Researcher: The target is the regulatory protein RecX from Legionella geestiana: MSDDAYSCALRWLVRREYGAEELLKRLEAKGFGARAAREALDALQEQGYQSDVRFCEMLCRTRIRQGYGPRRIAGELRMLGVSPTLISAALNDAETDWEALARAVWEKKFSAEEAGDSPDSRARQQRFLLYRGFEADMVSRLLKT

The starting antibody Fv, numbered sequentially along each chain: VH: EVQLVQSGAEVKKPGESLKISCKGSGYDFSKAFLHWVRQAPGQRLEWMGSIFPPIKFLAYNQKFKDRFVFSLDTSVSTAYLQISSLKAEDTAVYYCARLDMSRQGYWGQGTTVTVSS VL: DIQMTQSPSSVSASVGDRVTITCSASQGIGYLVNWYQQKPGKAPKLLIYHVSNLQSGVPSRFSGSGSGTDFTLTISSLQPEDFATYYCQYNSIKGSTFGGGTKLEIK

The predicted pose of the binder on its target:
Amino acid sequence: MSDDAYSCALRWLVRREYGAEELLKRLEAKGFGARAAREALDALQEQGYQSDVRFCEMLCRTRIRQGYGPRRIAGELRMLGVSPTLISAALNDAETDWEALARAVWEKKFSAEEAGDSPDSRARQQRFLLYRGFEADMVSRLLKT
Amino acid sequence: EVQLVQSGAEVKKPGESLKISCKGSGYDFSKAFLHWVRQAPGQRLEWMGSIFPPIKFLAYNQKFKDRFVFSLDTSVSTAYLQISSLKAEDTAVYYCARLDMSRQGYWGQGTTVTVSS
Amino acid sequence: DIQMTQSPSSVSASVGDRVTITCSASQGIGYLVNWYQQKPGKAPKLLIYHVSNLQSGVPSRFSGSGSGTDFTLTISSLQPEDFATYYCQYNSIKGSTFGGGTKLEIK
Repeated sequence: MSDDAYSCALRWLVRREYGAEELLKRLEAKGFGARAAREALDALQEQGYQSDVRFCEMLCRTRIRQGYGPRRIAGELRMLGVSPTLISAALNDAETDWEALARAVWEKKFSAEEAGDSPDSRARQQRFLLYRGFEADMVSRLLKT
Repeated sequence: EVQLVQSGAEVKKPGESLKISCKGSGYDFSKAFLHWVRQAPGQRLEWMGSIFPPIKFLAYNQKFKDRFVFSLDTSVSTAYLQISSLKAEDTAVYYCARLDMSRQGYWGQGTTVTVSS
Repeated sequence: DIQMTQSPSSVSASVGDRVTITCSASQGIGYLVNWYQQKPGKAPKLLIYHVSNLQSGVPSRFSGSGSGTDFTLTISSLQPEDFATYYCQYNSIKGSTFGGGTKLEIK
């Protein structure tokens, strides 16, 4: 009658997508053994209730909407245990125009208050865009225009 | 082999109640979603909701939260859809289904419900 | 609250024709799109799952494609047995939404 690992994980998945490694860690933190957690994950994956592909796509979409660049998104996915192959595939999706996104983020943050082109202003703008996870060469190109 | 077998056709009058059964076999009934889908004559498929035994949780499409009650008896691998205070607009074919998050999609044969004076 | 808009609502075609049916979601839904075939008096039958994967036993003339909000079912060479209504479906752990259906009639 007590909840098993499968039921516990499925209760979480009803609310949002999870990565496989994130889910395993959370099940173990709840006190389930590693084998019970793995068996639950395997069943959930077989039924399609857990998918790293969907999790990765959902997280990427969410972070792009929030104005984050590929380095920040890759870092977050890596910390959540998503495979490097899947991260690379998601970030190299031809539909994502990272330069357009970087420009939109820059315009939203700086267009009204950073009219000057001083070295200090440009350095601050560069640090912000790099912090958001945009590539250094892309940021350099954007700030020269 | 996964099968879902539903109870037979019903002819009812407005104001009456009915209970449709859906018996599952070939899988662990207590570990999978079971969904209810309605199709009125000439209309699209409408998802009504699902029953989810592992966490004993029911999900209803908001349209069907009032007079429609999902339940199940895992000891006989049977789900139930109860409809109270029947209306003419409840005339439809009602399906139980395992709506697929993977490559498997299994449907009951459907239960035709006719509500008329 | 995702809506699936399916077009056309009906199509009339000849055996051997290429038929294309489209389905648009009200917002991005990833790869959670399935396609069903339904013949009169029968339960729906799964054809394509997760956008483009052909269900076992389904003829290879059926194919699916799409991403984001726009999805397509294609029948490359129409056969007499393909006379049916076709539904797209967004299917998630939280619930499901069907398109309005496309009735395929053979001339």

Modeller: All structures and binding changes here come from computed predictions for each variant, not from measurement.

Researcher: Take L:Y31F+L:I93S, with H: and L: marking antibody chains and target residues unprefixed. L:Y31 in CDR-L1 has no steady contact, while L:I93 in CDR-L3 packs against L13, V14 and Y49. Does this compromise recognition?

Modeller: Yes, predicted recognition is compromised, so the start remains the working design. No reliable pose emerges. Small, polar serine probably covers that hydrophobic patch poorly, though the substitutions aren't separated.

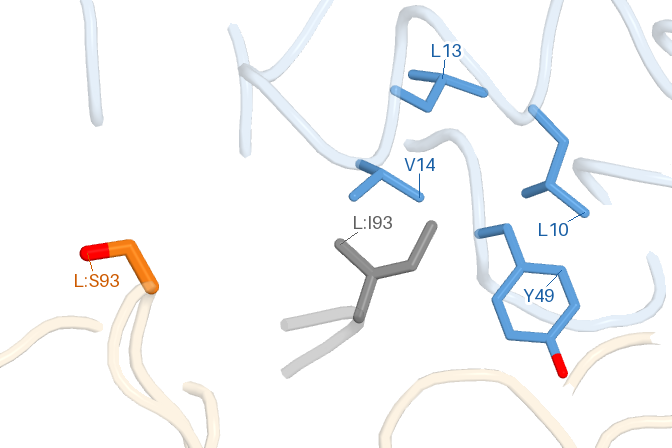
L:I93S overlaid on the earlier pose near L13, V14 and Y49, with the old side chain gray, the new one orange and target residues blue. In every panel, a dashed line is a polar contact in that particular model; the text follows the consensus of the predictions, so the two can differ.

Researcher: In CDR-L1, L:G30 grazes E57 and L:L32 rests on R54. Rate L:G30K+L:L32Y as a modification.

Modeller: Neutral, most likely, and it isn't kept. The lysine lies against E57 and forms a salt bridge with the target's D93, the tyrosine packs and hydrogen-bonds with R54, and H:D100 meets Y49. Exposed polar contacts may barely repay the cost of displacing water.

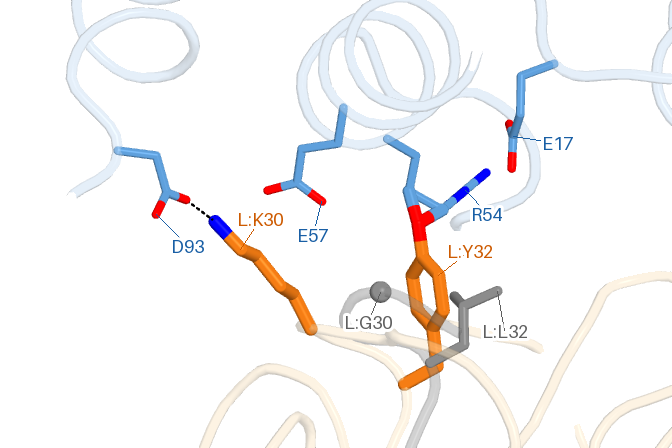
L:G30K+L:L32Y with R54, E57 and the target's D93.

Researcher: H:K31 in CDR-H1 forms a salt bridge with D4. Assess whether H:K31R damages binding.

Modeller: It doesn't; predicted binding is stable, and the working design stands. Arginine gives up the bridge and only brushes Y6, A43 and Q47, which suggests the bridge contributes little.

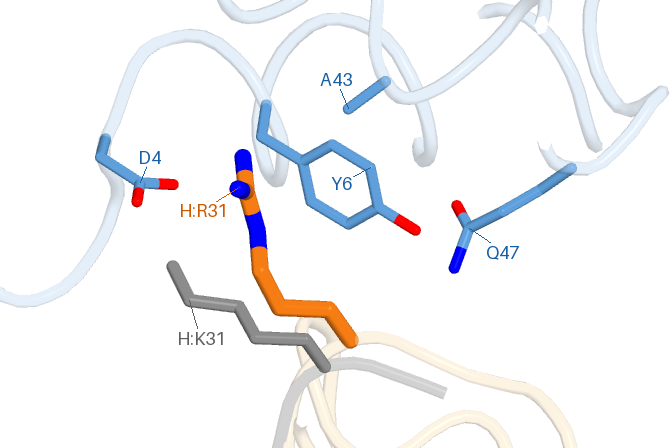
H:K31R with D4, Y6, A43 and Q47.

Researcher: H:K56 in CDR-H2 has no lasting contact, and L:L32 leans on R54. Is H:K56F+L:L32Y a neutral change?

Modeller: Yes, neutral in the prediction, so neither is retained. H:F56 finds no partner, and the pose shifts, putting L:Y32 against G48. L:H50 gains a hydrogen bond to the E46 backbone and H:D100 reaches Y49, but H:M101 leaves G48 and Y49, and H:S102 loses its backbone bond with Q47. The gains and losses seem to cancel.

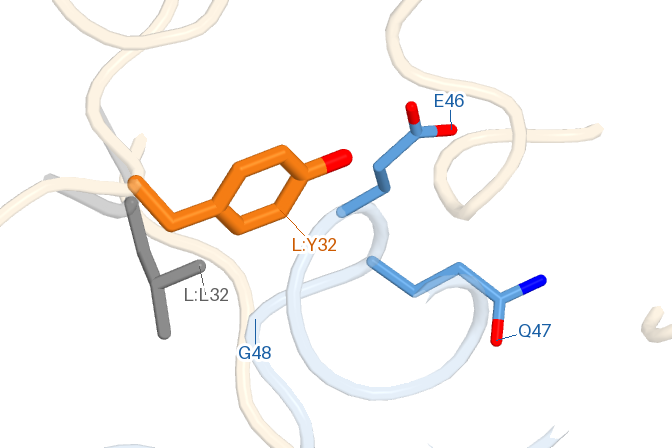
L:L32Y near E46, Q47 and G48, with the old binder overlaid on the new pose.

Researcher: What happens to binding with L:L32H+L:I93T? The leucine contacts R54, and the isoleucine covers L13, V14 and Y49.

Modeller: Predicted binding deteriorates, and the pair is dropped. The complex has no dependable pose. Threonine is branched like isoleucine but smaller and polar, again pointing to a need for hydrophobic bulk at L:93, although histidine could contribute.

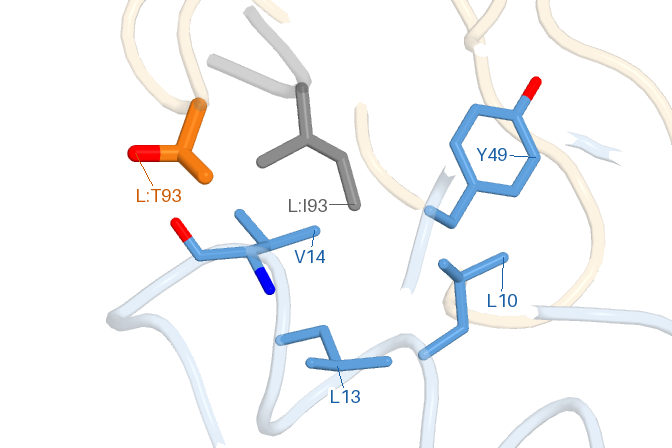
L:I93T overlaid on the earlier pose near L13, V14 and Y49.

Researcher: H:I55 in CDR-H2 sits against S7 and R11, and L:L32 against R54. Does H:I55F+L:L32M compromise recognition?

Modeller: No, predicted recognition is unaffected, and nothing carries forward. Phenylalanine spreads over L10, R11 and V14, while methionine moves to G48. The pose shifts much as in step four, gaining contacts at E46 but losing the H:M101 packing and H:S102 backbone bond, which may offset any benefit from the ring.

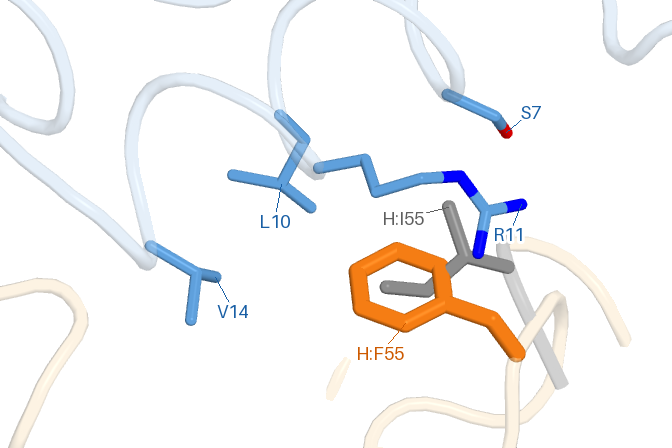
H:I55F with S7, L10, R11 and V14.

Researcher: Rate L:Y31R, which replaces a tyrosine lacking any steady contact.

Modeller: Most likely neutral for binding, so tyrosine stays. Arginine forms a salt bridge with E57, but as in step two, pairing charges here seems to bring little.

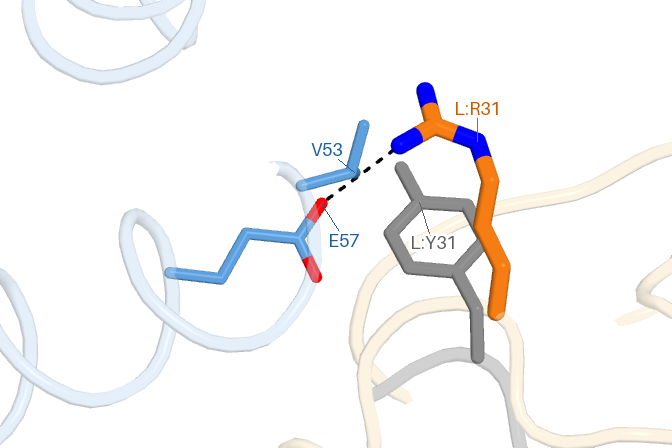
L:Y31R with V53 and E57.

Researcher: L:K94 in CDR-L3 lies along R15 and hydrogen-bonds to its backbone. Assess whether L:K94F damages binding.

Modeller: It does; predicted binding suffers, and lysine stays. The variant can't be placed with confidence. Phenylalanine's side chain cannot donate a hydrogen bond, and its rigid ring may fit poorly where flexible lysine does.

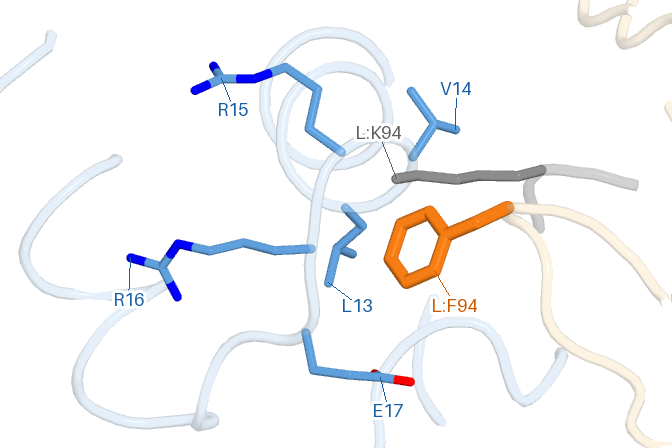
L:K94F with V14, R15 and R16.

Researcher: H:P54 in CDR-H2 skims S7 and R11, while L:I93 occupies the L13, V14 and Y49 patch. Is H:P54G+L:I93E neutral?

Modeller: No, it's predicted to be detrimental and is discarded. No convincing pose forms. Glutamate would put a charge against a hydrophobic surface, and glycine may loosen the loop; either could be responsible.

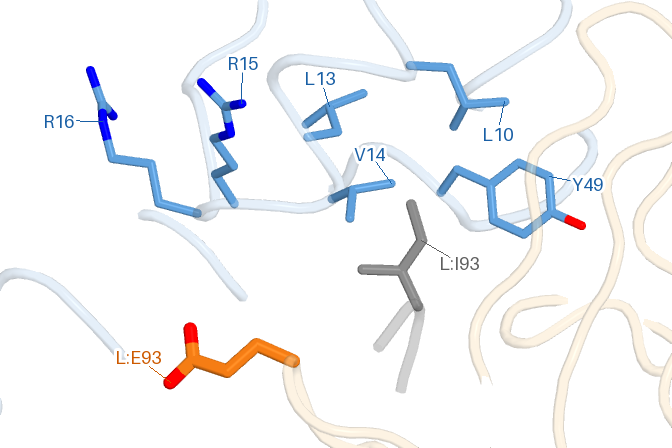
L:I93E overlaid on the earlier pose near L13, V14 and Y49.

Researcher: What happens with H:K31H+H:I55L, given that the lysine pairs with D4 and the isoleucine contacts S7 and R11?

Modeller: Binding probably deteriorates in the model, so the working design is unchanged. The pose becomes uncertain. The contacts don't explain this, since earlier variants lose the D4 bridge or carry phenylalanine at H:55 without penalty.

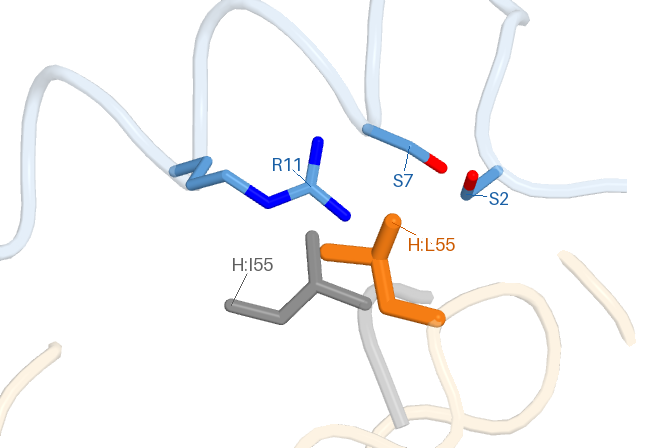
H:I55L with S2, S7 and R11.

Researcher: H:F33 in CDR-H1 presses on Y49, and H:M101 in CDR-H3 on G48 and Y49. Does H:F33Q+H:M101Q compromise recognition?

Modeller: No, predicted recognition improves, and this becomes the working design. H:Q33 hardly reaches Y49, H:Q101 preserves the packing on G48 and Y49, and H:F52 now meets Y49 too. Removing a ring may let the loops settle around that tyrosine, but neither glutamine can be credited alone.

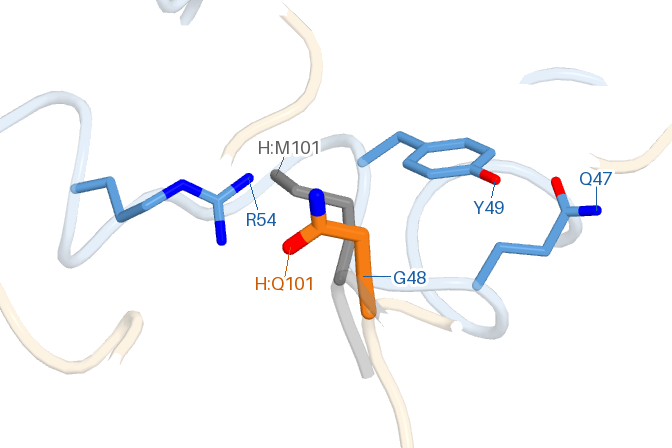
H:M101Q with Q47, G48, Y49 and R54.

Researcher: H:F52 in CDR-H2 now packs against L10 and Y49. Rate H:F52L.

Modeller: Beneficial, the prediction says, and it joins the working design. Leucine holds both contacts, and H:K31 gains a backbone hydrogen bond with Y49. A smaller hydrophobic side chain plausibly lets the neighbouring loop approach more closely.

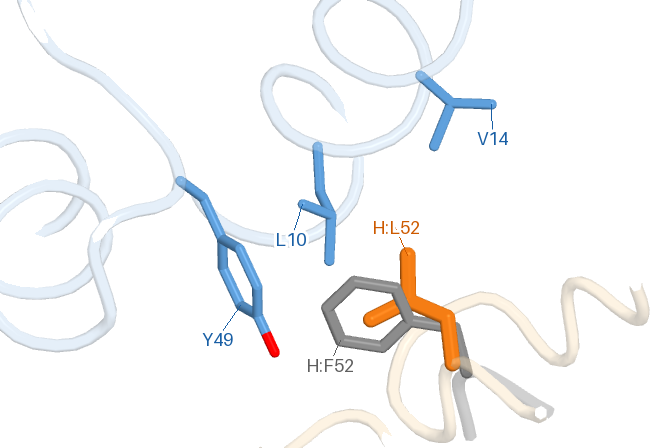
H:F52L with L10, V14 and Y49.

Researcher: H:K31 has that bond with Y49, and H:I55 now spans S7, L10 and R11. Assess whether H:K31Y+H:I55V damages binding.

Modeller: It does; modelled binding suffers, and both are rejected. Tyrosine packs on Y6 without the Y49 bond, valine keeps isoleucine's partners, and H:S102 gains packing and a backbone bond with Q47. The lost bond or valine's thinner coverage might outweigh those gains, but the contacts don't settle it.

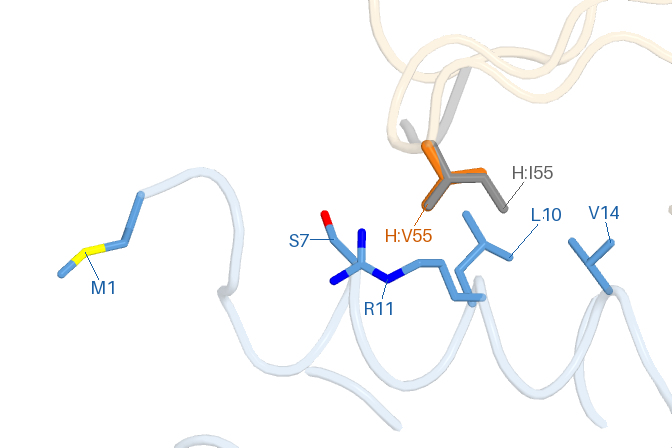
H:I55V with S7, L10, R11 and V14.

Researcher: Is H:K31R+L:G30S neutral? The lysine still bonds with Y49, and the glycine lightly touches E57 and R61.

Modeller: No, it's predicted to be beneficial, and both enter the working design. Arginine packs on Y6 and makes a backbone hydrogen bond with Q47, while serine rests on R54. H:Q101 and H:S102 gain backbone-to-backbone bonds with Q47 and H:D100 meets Y49, though L:G28 loses its bond with R61. Closer engagement of Q47 is a plausible reason. H:K31R alone is neutral in step three, so the gain may depend on serine or the intervening substitutions.

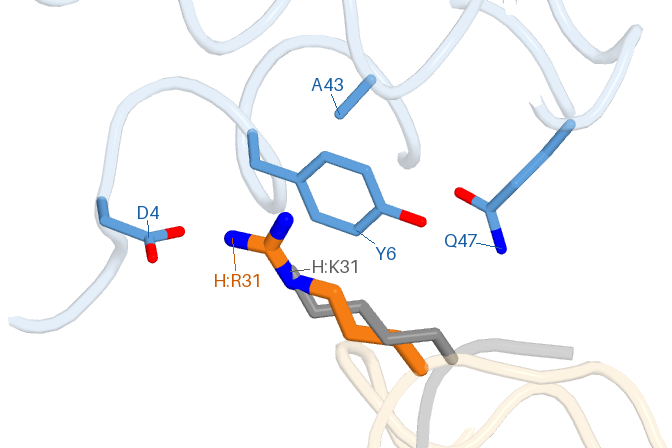
H:K31R with D4, Y6, A43 and Q47.

Researcher: H:I55 covers S7, L10 and R11, and H:D100 in CDR-H3 lies against Q47 and Y49. What happens with H:I55T+H:D100E?

Modeller: Predicted binding deteriorates sharply, so neither is adopted. Threonine retains L10 and R11 but loses S7. Glutamate hydrogen-bonds to Q47 but no longer packs on Y49, H:L52 also loses Y49, and H:Q101 loses its backbone bond with Q47. The longer acid may disturb the central fit while threonine weakens hydrophobic packing; their shares are unknown.

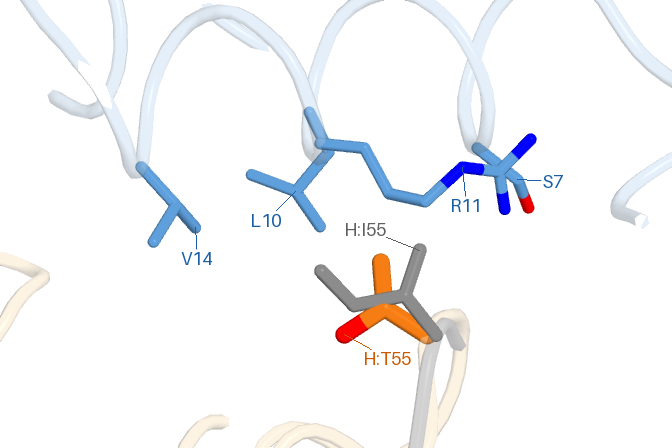
H:I55T with S7, L10, R11 and V14.

Researcher: Which design comes out best?

Modeller: The one from step fourteen, carrying H:K31R+H:F33Q+H:F52L+H:M101Q+L:G30S. It has a confidently modelled interface and far better predicted binding than the start.

Its sequence: VH: EVQLVQSGAEVKKPGESLKISCKGSGYDFSRAQLHWVRQAPGQRLEWMGSILPPIKFLAYNQKFKDRFVFSLDTSVSTAYLQISSLKAEDTAVYYCARLDQSRQGYWGQGTTVTVSS VL: DIQMTQSPSSVSASVGDRVTITCSASQGISYLVNWYQQKPGKAPKLLIYHVSNLQSGVPSRFSGSGSGTDFTLTISSLQPEDFATYYCQYNSIKGSTFGGGTKLEIK

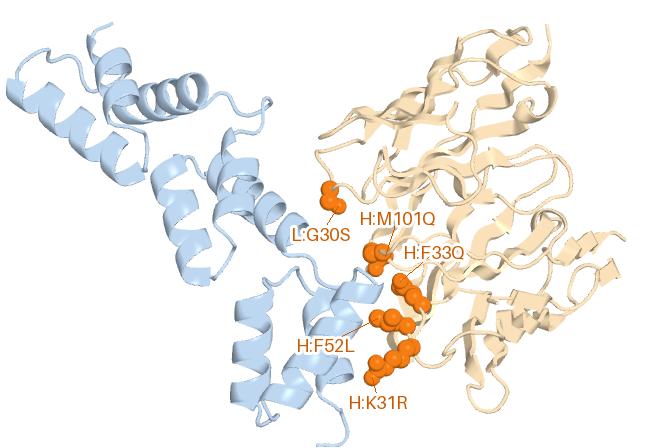
The final complex, with the target pale blue, the binder pale orange and side chains differing from the start as orange spheres.

Researcher: What does this target want from a binder?

Modeller: The predictions favor hydrophobic cover of L10, V14 and Y49: leucine over phenylalanine at H:52, and isoleucine at H:55 and L:93, supported by H:P54 and H:F57. Around Q47 to Y49, they favor the glutamine pair at H:33 and H:101, the short aspartate at H:100, and backbone bonds from H:Q101 and H:S102, with H:R31 alongside on Y6. On the light chain, they favor lysine at L:94 for the R15 backbone, with L:S30, L:Y31 and L:L32 against R54.

They argue against phenylalanine at L:94 and, on the evidence of paired substitutions only, against polar residues at L:93, smaller side chains at H:55, histidine or tyrosine at H:31, and glutamate at H:100. Extra salt bridges to the target's E57 or D93 bring no predicted gain.